# Variants of a minibinder for glutamyl-Q tRNA(Asp) synthetase

Our target is bacterial glutamyl-Q tRNA(Asp) synthetase.

Target sequence: MYIGRFAPSPTGPLHFGSLVAALASWLDARRHGGRWLLRIEDLDPPREVPGAADAILRTLEAFGLSWDGPVLYQSSRLETYWAALDELRAAGHAYDCGCTRREIAEAGQPGLDGPVYPGTCRAGLPPGKAPRAVRLRTEAGEITFTDRMQGPIRQDVAREVGDFVIRRADGYFAYQLAVVVDDAFQGITHVVRGADLLDSTPRQILLQRLLGLPTPAYLHHRLVLTPEGEKLSKQTHAPAVDDTNPVPTLIRALEFLGEPVPRPADVRSPEEILDHALNKTSP

Starting binder: EKMTFEDFLNYLKEKGFEDADNEKYAKYIYDFLLEEDGPMTMDQFKEYMRIISKWVQPGSLTKFWEGA

Predicted complex (target, then binder):
């Protein structure tokens, strides 16, 4: 059975780019006769905006993007992330790091996602260092997968990323750990998301393997860009989508994805637009 | 003459860091910087920013701060 999801962080209302991500995952799930689950990734309180989670839910309802079952909030699952971290540590796959951001910045080598951690704490905390972050112990070797849109992907995580953080120095759990644990918990079989997360996928596959969890199928769709070529996001101050008039925006999102669109005169609701897209799918 | 939060926030605004748009998050960064590196002058802070500059994305501290 196909089980997909949309998993936004509650750092602001949905904008057009995040609406496209919701729509892409929803369509793929429904075309397979599957379920589409909703997870609020509320694990970063300093960046969270009060009311954003509720606003996201209201926007999804206004756009007819109904989800299946209860909404999962990651803030209610901290014990589960601790258990996963403890499992990795007990198996020798995680270690304490006492380095400051300054120390890492000075010593790190260039990687895909910032400095490759130099390994200062890899063999144990040096004298005088207290534990701060927890890092995953990576080993040399390629991780490969075939993305349903981007094709074959290869990455040597140890060389290109390094021993990445799974629990931050401020005590919050890292996205890479939480997404892996909860995709498995919710029985996610297919992950459809924006291409900005393509480079994170080998880290997530590594974590899945080390935790003995299944690896879902991945599809990374193209990103909505600003006129300047930057990702349209909350960080680029993208405006929220208009919940009071969803039809034109939903049609634009379908057009962006290259999906069938109805004539505007033939539809009056988001549900009719979505039904059109589902019923016009060709073999 | 140690850097205040207002000094830090004004620096981020002047340099175009979007992190200044969320004052709660800017305060979090300021407090954690001082926890890691201790109280500092504006000159010491500017040196810190020079050291991390090759890892910081244009206009945003977030990815470096959470990934390091």
């Amino acid at each position: 059975m196909y089980i997909g999801r949309f998993a936004p962080s509650p750092t602001g209302p949905l904008h057009f780019g995040s609406l496209v991500a919701a729509l892409a995952s929803w369509l793929d799930a429904r075309r397979h006769g599957g379920r589409w689950l909703l997870r609020i990734e509320d694990l970063d309180p300093p960046r969270e905006v009060p009311g954003a989670a509720d606003a996201i839910l209201r926007t999804l309802e206004a756009f007819g993007l109904s989800w299946d079952g209860p909404v999962l909030y990651q803030s209610s699952r901290l014990e589960t992330y601790w258990a996963a971290l403890d499992e990795l540590r007990a198996a020798g796959h995680a270690y304490d790091c006492g380095c400051t951001r300054r120390e890492i910045a000075e010593a790190g080598q260039p990687g895909l996602d910032g400095p490759v951690y130099p390994g200062t704490c890899r063999a144990g905390l040096p004298p005088g260092k207290a534990p701060r972050a927890v890092r995953l112990r990576t080993e040399a070797g390629e991780i490969t997968f075939t993305d349903r849109m981007q094709g074959p992907i290869r990455q040597d995580v140890a060389r290109e990323v390094g021993d990445f953080v799974i629990r931050r120095a401020d005590g919050y759990f890292a996205y890479q750990l939480a997404v892996v644990v909860d995709d498995a918990f919710q029985g996610i079989t297919h992950v459809v998301r924006g291409a900005d997360l393509l480079d994170s996928t080998p880290r997530q596959i590594l974590l899945q393997r080390l935790l003995g969890l299944p690896t879902p199928a991945y599809l990374h769709h193209r990103l909505v860009l600003t006129p300047e070529g930057e990702k349209l996001s909350k960080q680029t101050h993208a405006p929220a989508v208009d919940d009071t008039n969803p039809v034109p925006t939903l049609i634009r999102a379908l057009e962006f994805l290259g999906e069938p669109v109805p004539r505007p005169a033939d539809v009056r609701s988001p549900e009719e637009i979505l039904d059109h897209a589902l019923n016009k799918t060709s073999p | 003459e140690k850097m205040t939060f207002e000094d830090f926030l004004n620096y981020l605004k002047e340099k175009g860091f979007e992190d200044a748009d969320n004052e709660k998050y800017a305060k979090y960064i300021y407090d954690f910087l001082l926890e890691e590196d201790g109280p500092m002058t504006m000159d010491q802070f500017k040196e810190y920013m020079r050291i991390i500059s090759k890892w910081v994305q244009p206009g945003s501290l977030t990815k470096f701060w959470e990934g390091a």

Every structure and outcome we discuss comes from computation, and none from measurement.

## 1. F32→L

The starting binder is our first reference, the design to beat. In its second helix, F32 rests against target R101, A169 and D170. Leucine is predicted to be harmless but no improvement, so we keep phenylalanine. L32 only grazes D170, which suggests that the aromatic ring contributes little.

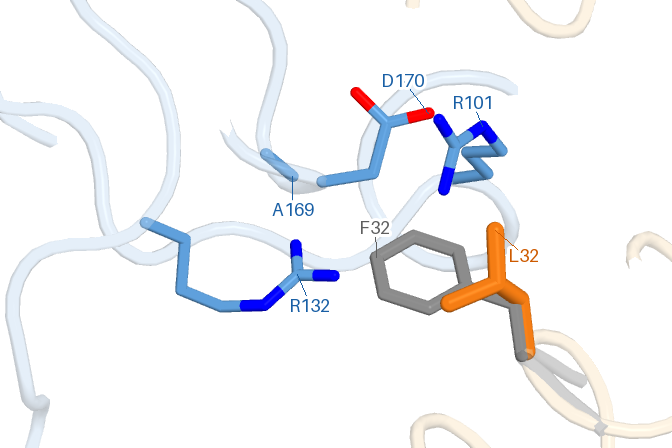
F32→L near target R101, A169 and D170, with the old side chain gray, the new one orange and target residues blue. The close-ups each come from a single predicted structure, whose polar contacts are dashed; some don't hold up in repeat predictions, and the text doesn't count them.

## 2. Y48→D/K63→Q

Binder Y48, in helix 3, lies against target R102, while K63, in helix 4, forms a salt bridge with target D113. Together, these changes are predicted to be very harmful. D48 gains a salt bridge to R102, but Q63 hardly reaches D113. The new charge pair may not repay the loss of a ring and an existing bridge, though we cannot separate the changes.

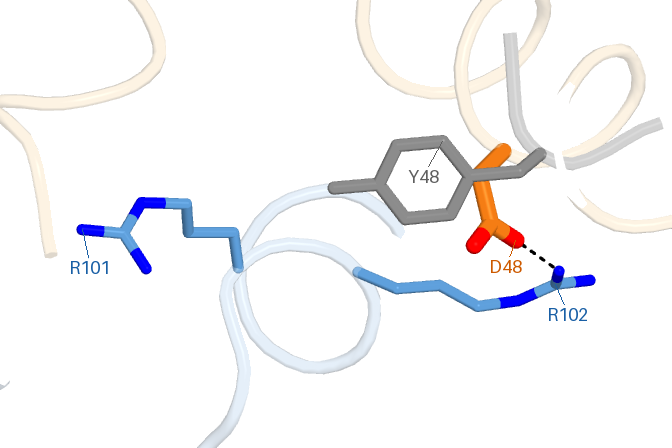
Y48→D beside target R101 and R102.

## 3. E36→Y

Now consider E36, in the binder's second helix. It contacts target T100, forms salt bridges with R101 and R132, and hydrogen-bonds to the R101 backbone. Tyrosine is predicted to be severely harmful. Only packing against R132 survives, probably because a bulky, neutral ring cannot replace a carboxylate between two arginines.

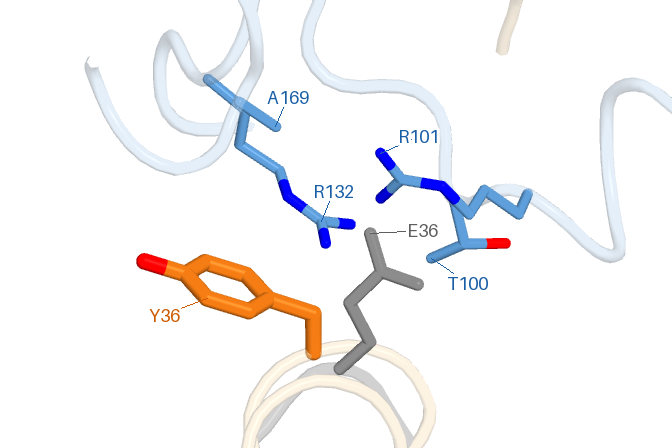
E36→Y among target T100, R101 and R132.

## 4. E18→D/E36→A

Here we shorten both E36 and E18, a binder loop residue touching target Q235. The combination is predicted to be strongly harmful. D18 still touches Q235, but A36 makes just a backbone hydrogen bond to target R132, and the binder shifts. The missing salt bridges are the likelier cause, although neither change is tested alone.

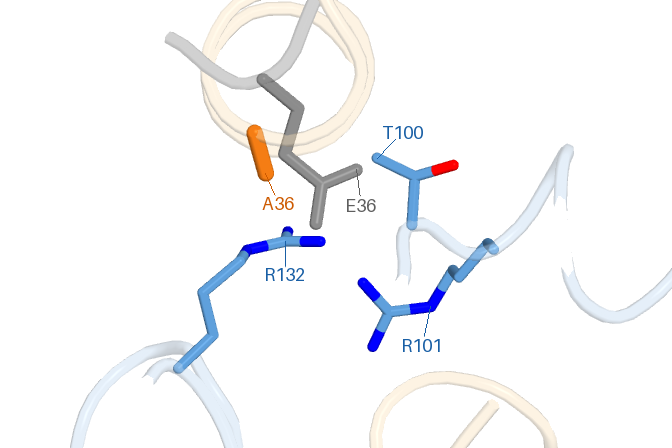
E36→A with target T100, R101 and R132.

## 5. E36→I

What if a branched hydrocarbon replaces the glutamate bridging target R101 and R132? This is predicted to be harmful. I36 sits against target T100 and R132 without either salt bridge. Binder D37 takes over the hydrogen bond to the R101 backbone, which may cushion the loss.

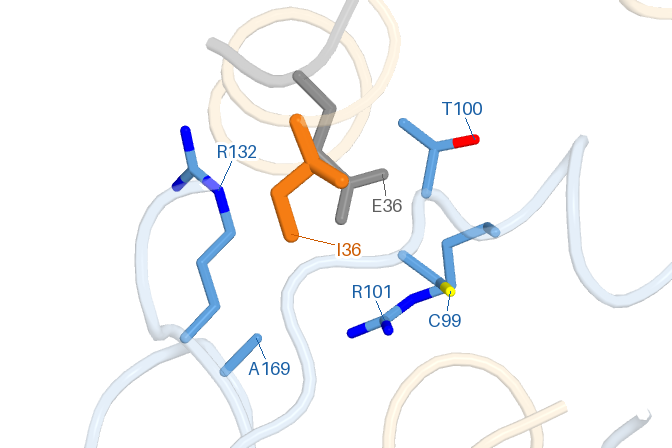
E36→I near target T100, R101 and R132.

## 6. K24→R/F64→Q

Binder K24, in helix 2, touches target P46 and hydrogen-bonds to the backbone of P45 and E48. F64, in helix 4, leans on target R101 and A105. This variant is predicted to be harmful. R24 keeps lysine's contacts and adds a hydrogen bond, but Q64 only brushes the target, and binder W55 loses A105. Weaker packing is a plausible cause, with arginine's own effect unresolved.

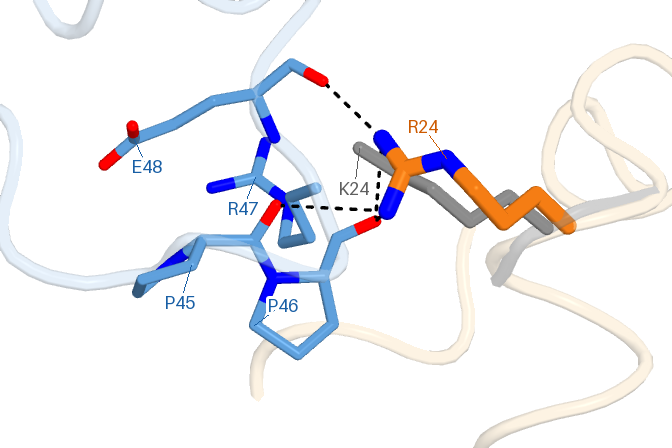
K24→R alongside target P45, P46 and E48.

## 7. F64→E

Next, F64 changes alone, putting an acid where the ring meets target R101 and A105. Glutamate is predicted to be harmful. Its backbone hydrogen-bonds to R101, but the packing disappears, and binder K24 loses its contacts too. Given the glutamine variant, position 64 seems to prefer a hydrophobic side chain, even beside an arginine.

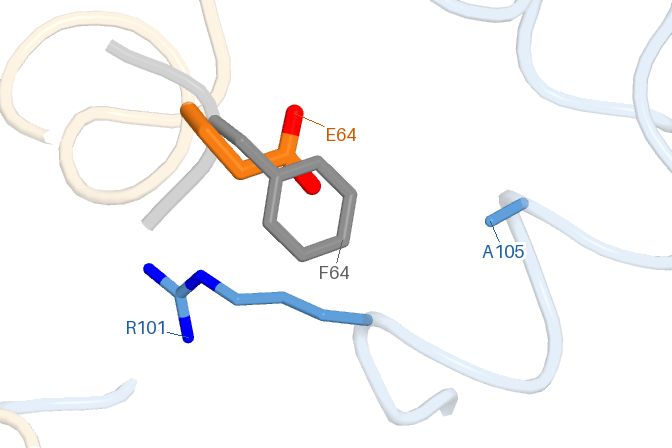
F64→E beside target R101 and A105.

## 8. Y28→H

In binder helix 2, Y28 lies against target P46 and D170 and hydrogen-bonds to the latter. Histidine is predicted to be helpful, and this variant becomes the reference. The smaller ring keeps the same contacts, while binder K63 adds packing against target D113. These contacts do not clearly explain the gain.

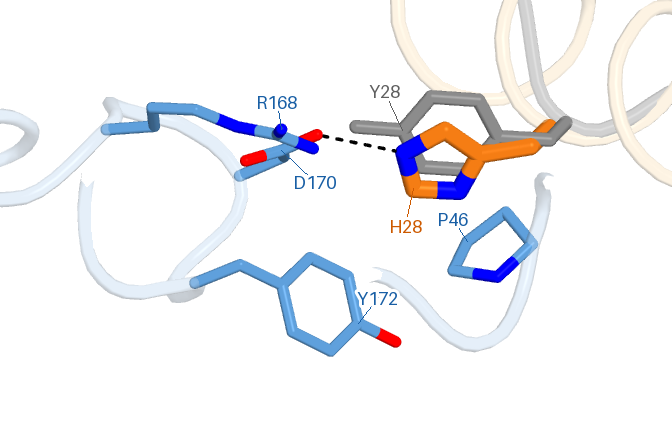
Y28→H near target P46 and D170.

## 9. G16→N/D37→K

Binder G16 sits in a loop without a steady target partner, and D37, in helix 2, forms a salt bridge with target R102. Changing both is predicted to be very harmful. The model cannot place this binder reliably, so we have no new contacts to interpret. Lysine might repel R102, or the loop might need glycine's flexibility.

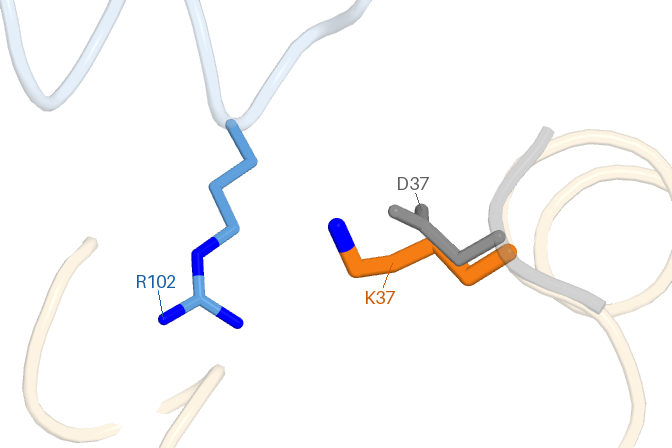
D37→K with target R102.

## 10. I51→Y/W55→V

We turn to binder helix 3, where I51 touches target R102 and E106. W55 spreads across target A105, G108, Q109, P110, G114 and P115, and hydrogen-bonds to the A105 backbone. The pair of changes is predicted to be severely harmful. Y51 reaches A105, but binder I52 and F64 lose it, and V55 merely skims the loop. Valine is probably too small for this surface, though tyrosine may share the blame.

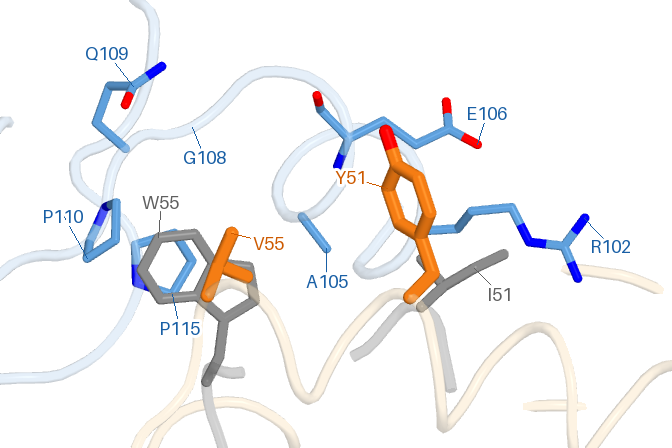
I51→Y/W55→V facing target A105, E106, P110 and P115.

## 11. E66→Y

In binder helix 4, E66 forms a salt bridge with target R168 but also sits near the negatively charged target D44. Tyrosine is predicted to be helpful, so we carry it forward with H28. Y66 hydrogen-bonds to D44 and R168 and rests against both, plus target R47. A neutral, polar ring likely suits this mixed-charge patch by relieving repulsion while adding packing.

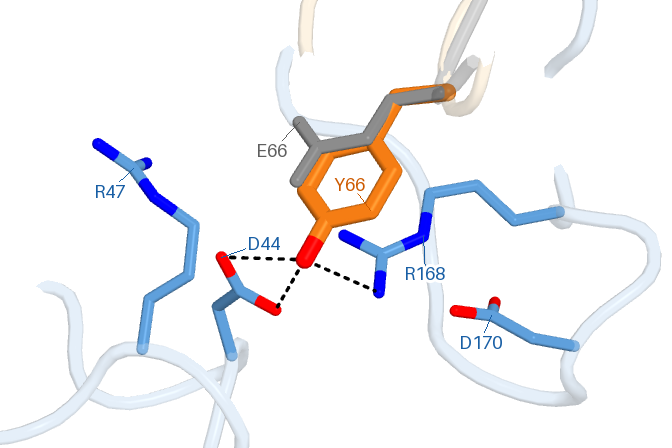
E66→Y among target D44, R47 and R168.

## 12. Y25→D

Back in binder helix 2, Y25 covers target P46 and R47. An aspartate here is predicted to be harmful. D25 touches R47 without forming a salt bridge and loses P46, while binder Y66 loses target D44. The ring's broad surface apparently matters more than an opposing charge.

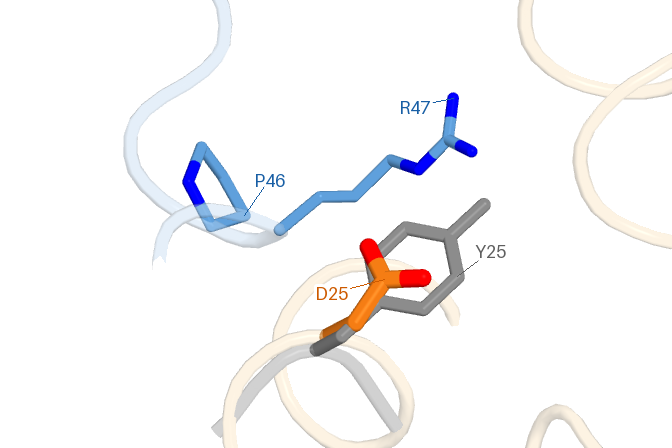
Y25→D beside target P46 and R47.

## 13. W55→K

This time binder W55, which spans target A105 and the loop beyond it, changes alone. Lysine is predicted to be highly harmful. It hydrogen-bonds to the backbone of target A105 and G108 and touches P110 and P115, but covers less of the loop. Hydrogen bonds seem a poor substitute for tryptophan's large, flat face.

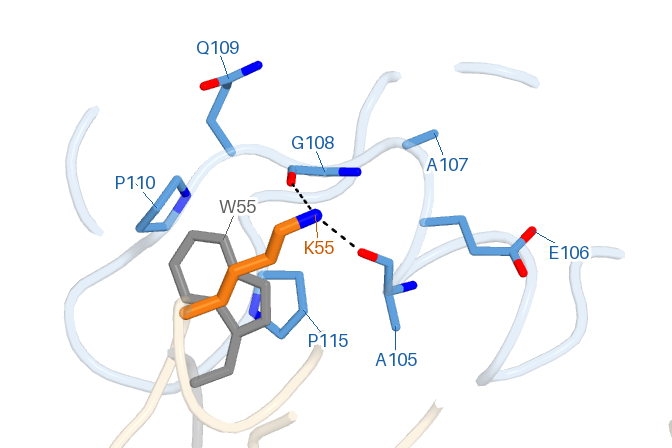
W55→K near target A105, G108, P110 and P115, with the old binder overlaid on the new pose.

## 14. E36→H

We return to binder E36 and its salt bridges with target R101 and R132. The change to histidine is predicted to be very harmful. H36 touches target T100 and hydrogen-bonds to R132, but both bridges vanish. Histidine is mostly neutral, so this result, like the other replacements here, points to a need for negative charge.

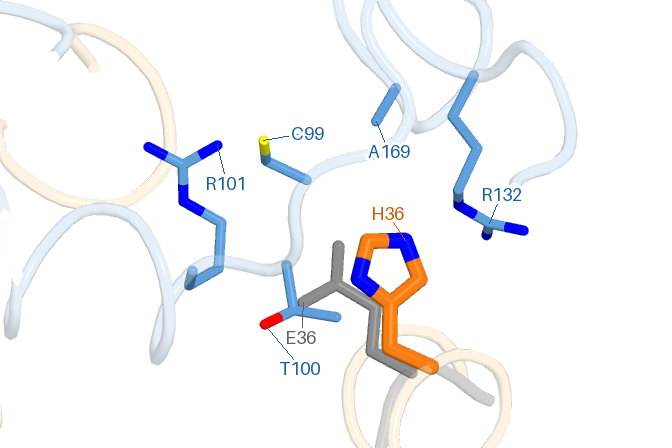
E36→H among target T100, R101 and R132.

## 15. H28→Y/Y66→R

Binder H28 contacts target P46 and D170, while Y66 engages target D44, R47 and R168. Replacing both is predicted to be harmful. Y28 keeps histidine's contacts, and R66 forms a salt bridge with D44 but approaches both arginines. Repulsion may contribute, but remember that we are also undoing a helpful change.

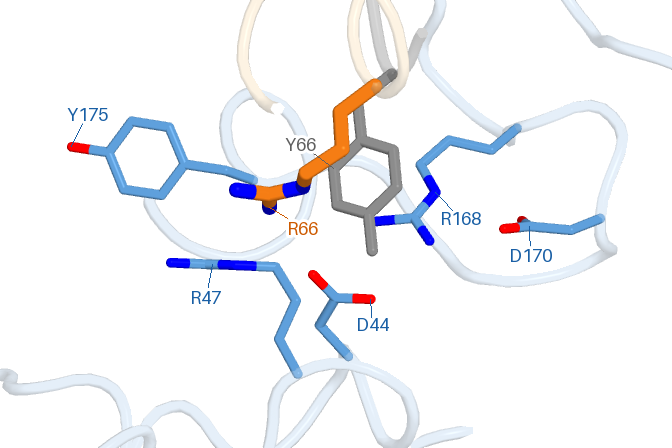
Y66→R near target D44, R47 and R168.

## 16. K63→R/Y66→N

Both changes fall in binder helix 4, where K63 pairs with target D113 and Y66 lies across target D44, R47 and R168. The variant is predicted to be harmful. R63 preserves the salt bridge, whereas N66 holds only R168. The lost reach of the ring is the likelier explanation, though it is not isolated.

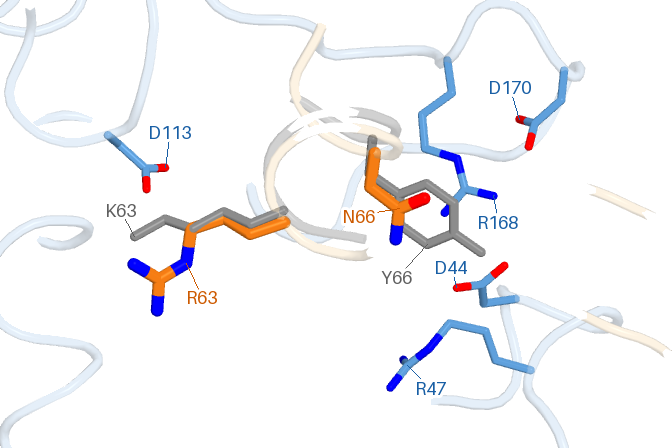
K63→R/Y66→N with target D44, R47, D113 and R168.

## 17. F32→E/D37→E

In the reference's second helix, F32 touches target A169 and D170, and D37 now only grazes target T100 and R102. Two glutamates are predicted to be helpful, giving us a new reference. E32 forms a salt bridge with target R101, despite the nearby negative D170, and the longer E37 forms one with R102. Better charge pairing probably explains the gain, with the credit belonging to the pair.

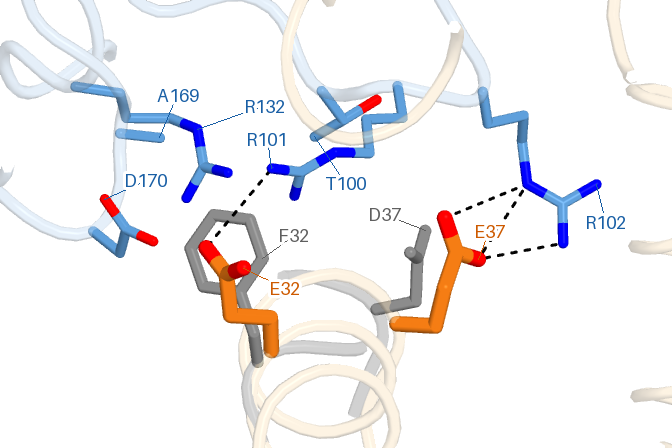
F32→E/D37→E near target R101, R102 and D170.

## What this target wants from a binder

Our best design carries Y28→H/F32→E/D37→E/E66→Y. It is predicted to be far better than the start, and its interface is modelled with confidence.

Final binder: EKMTFEDFLNYLKEKGFEDADNEKYAKHIYDELLEEEGPMTMDQFKEYMRIISKWVQPGSLTKFWYGA

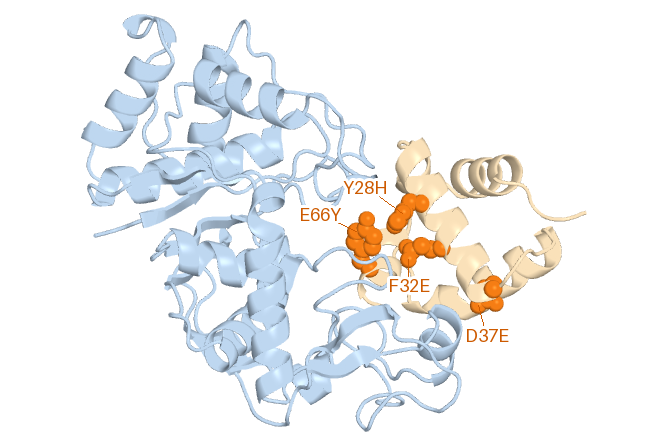
The final complex, with the target pale blue, the binder pale orange and side chains that differ from the start as orange spheres.

The predictions favor acids on binder helix 2 facing target R101, R102 and R132: above all E36, supported by E32 and E37 together. They also favor rings, with W55 across the target's glycine- and proline-rich loop, F64 against R101 and A105, Y25 and H28 around P46, and Y66 on the mixed charges of D44, R47 and R168. Less certainly, they favor keeping binder Y48 and a positive side chain at 63.

They argue against neutralizing position 36 or trading the rings at 25, 55 and 64 for smaller or charged side chains. A nearby target arginine is not enough reason to add an acid, especially where a ring is already doing useful packing.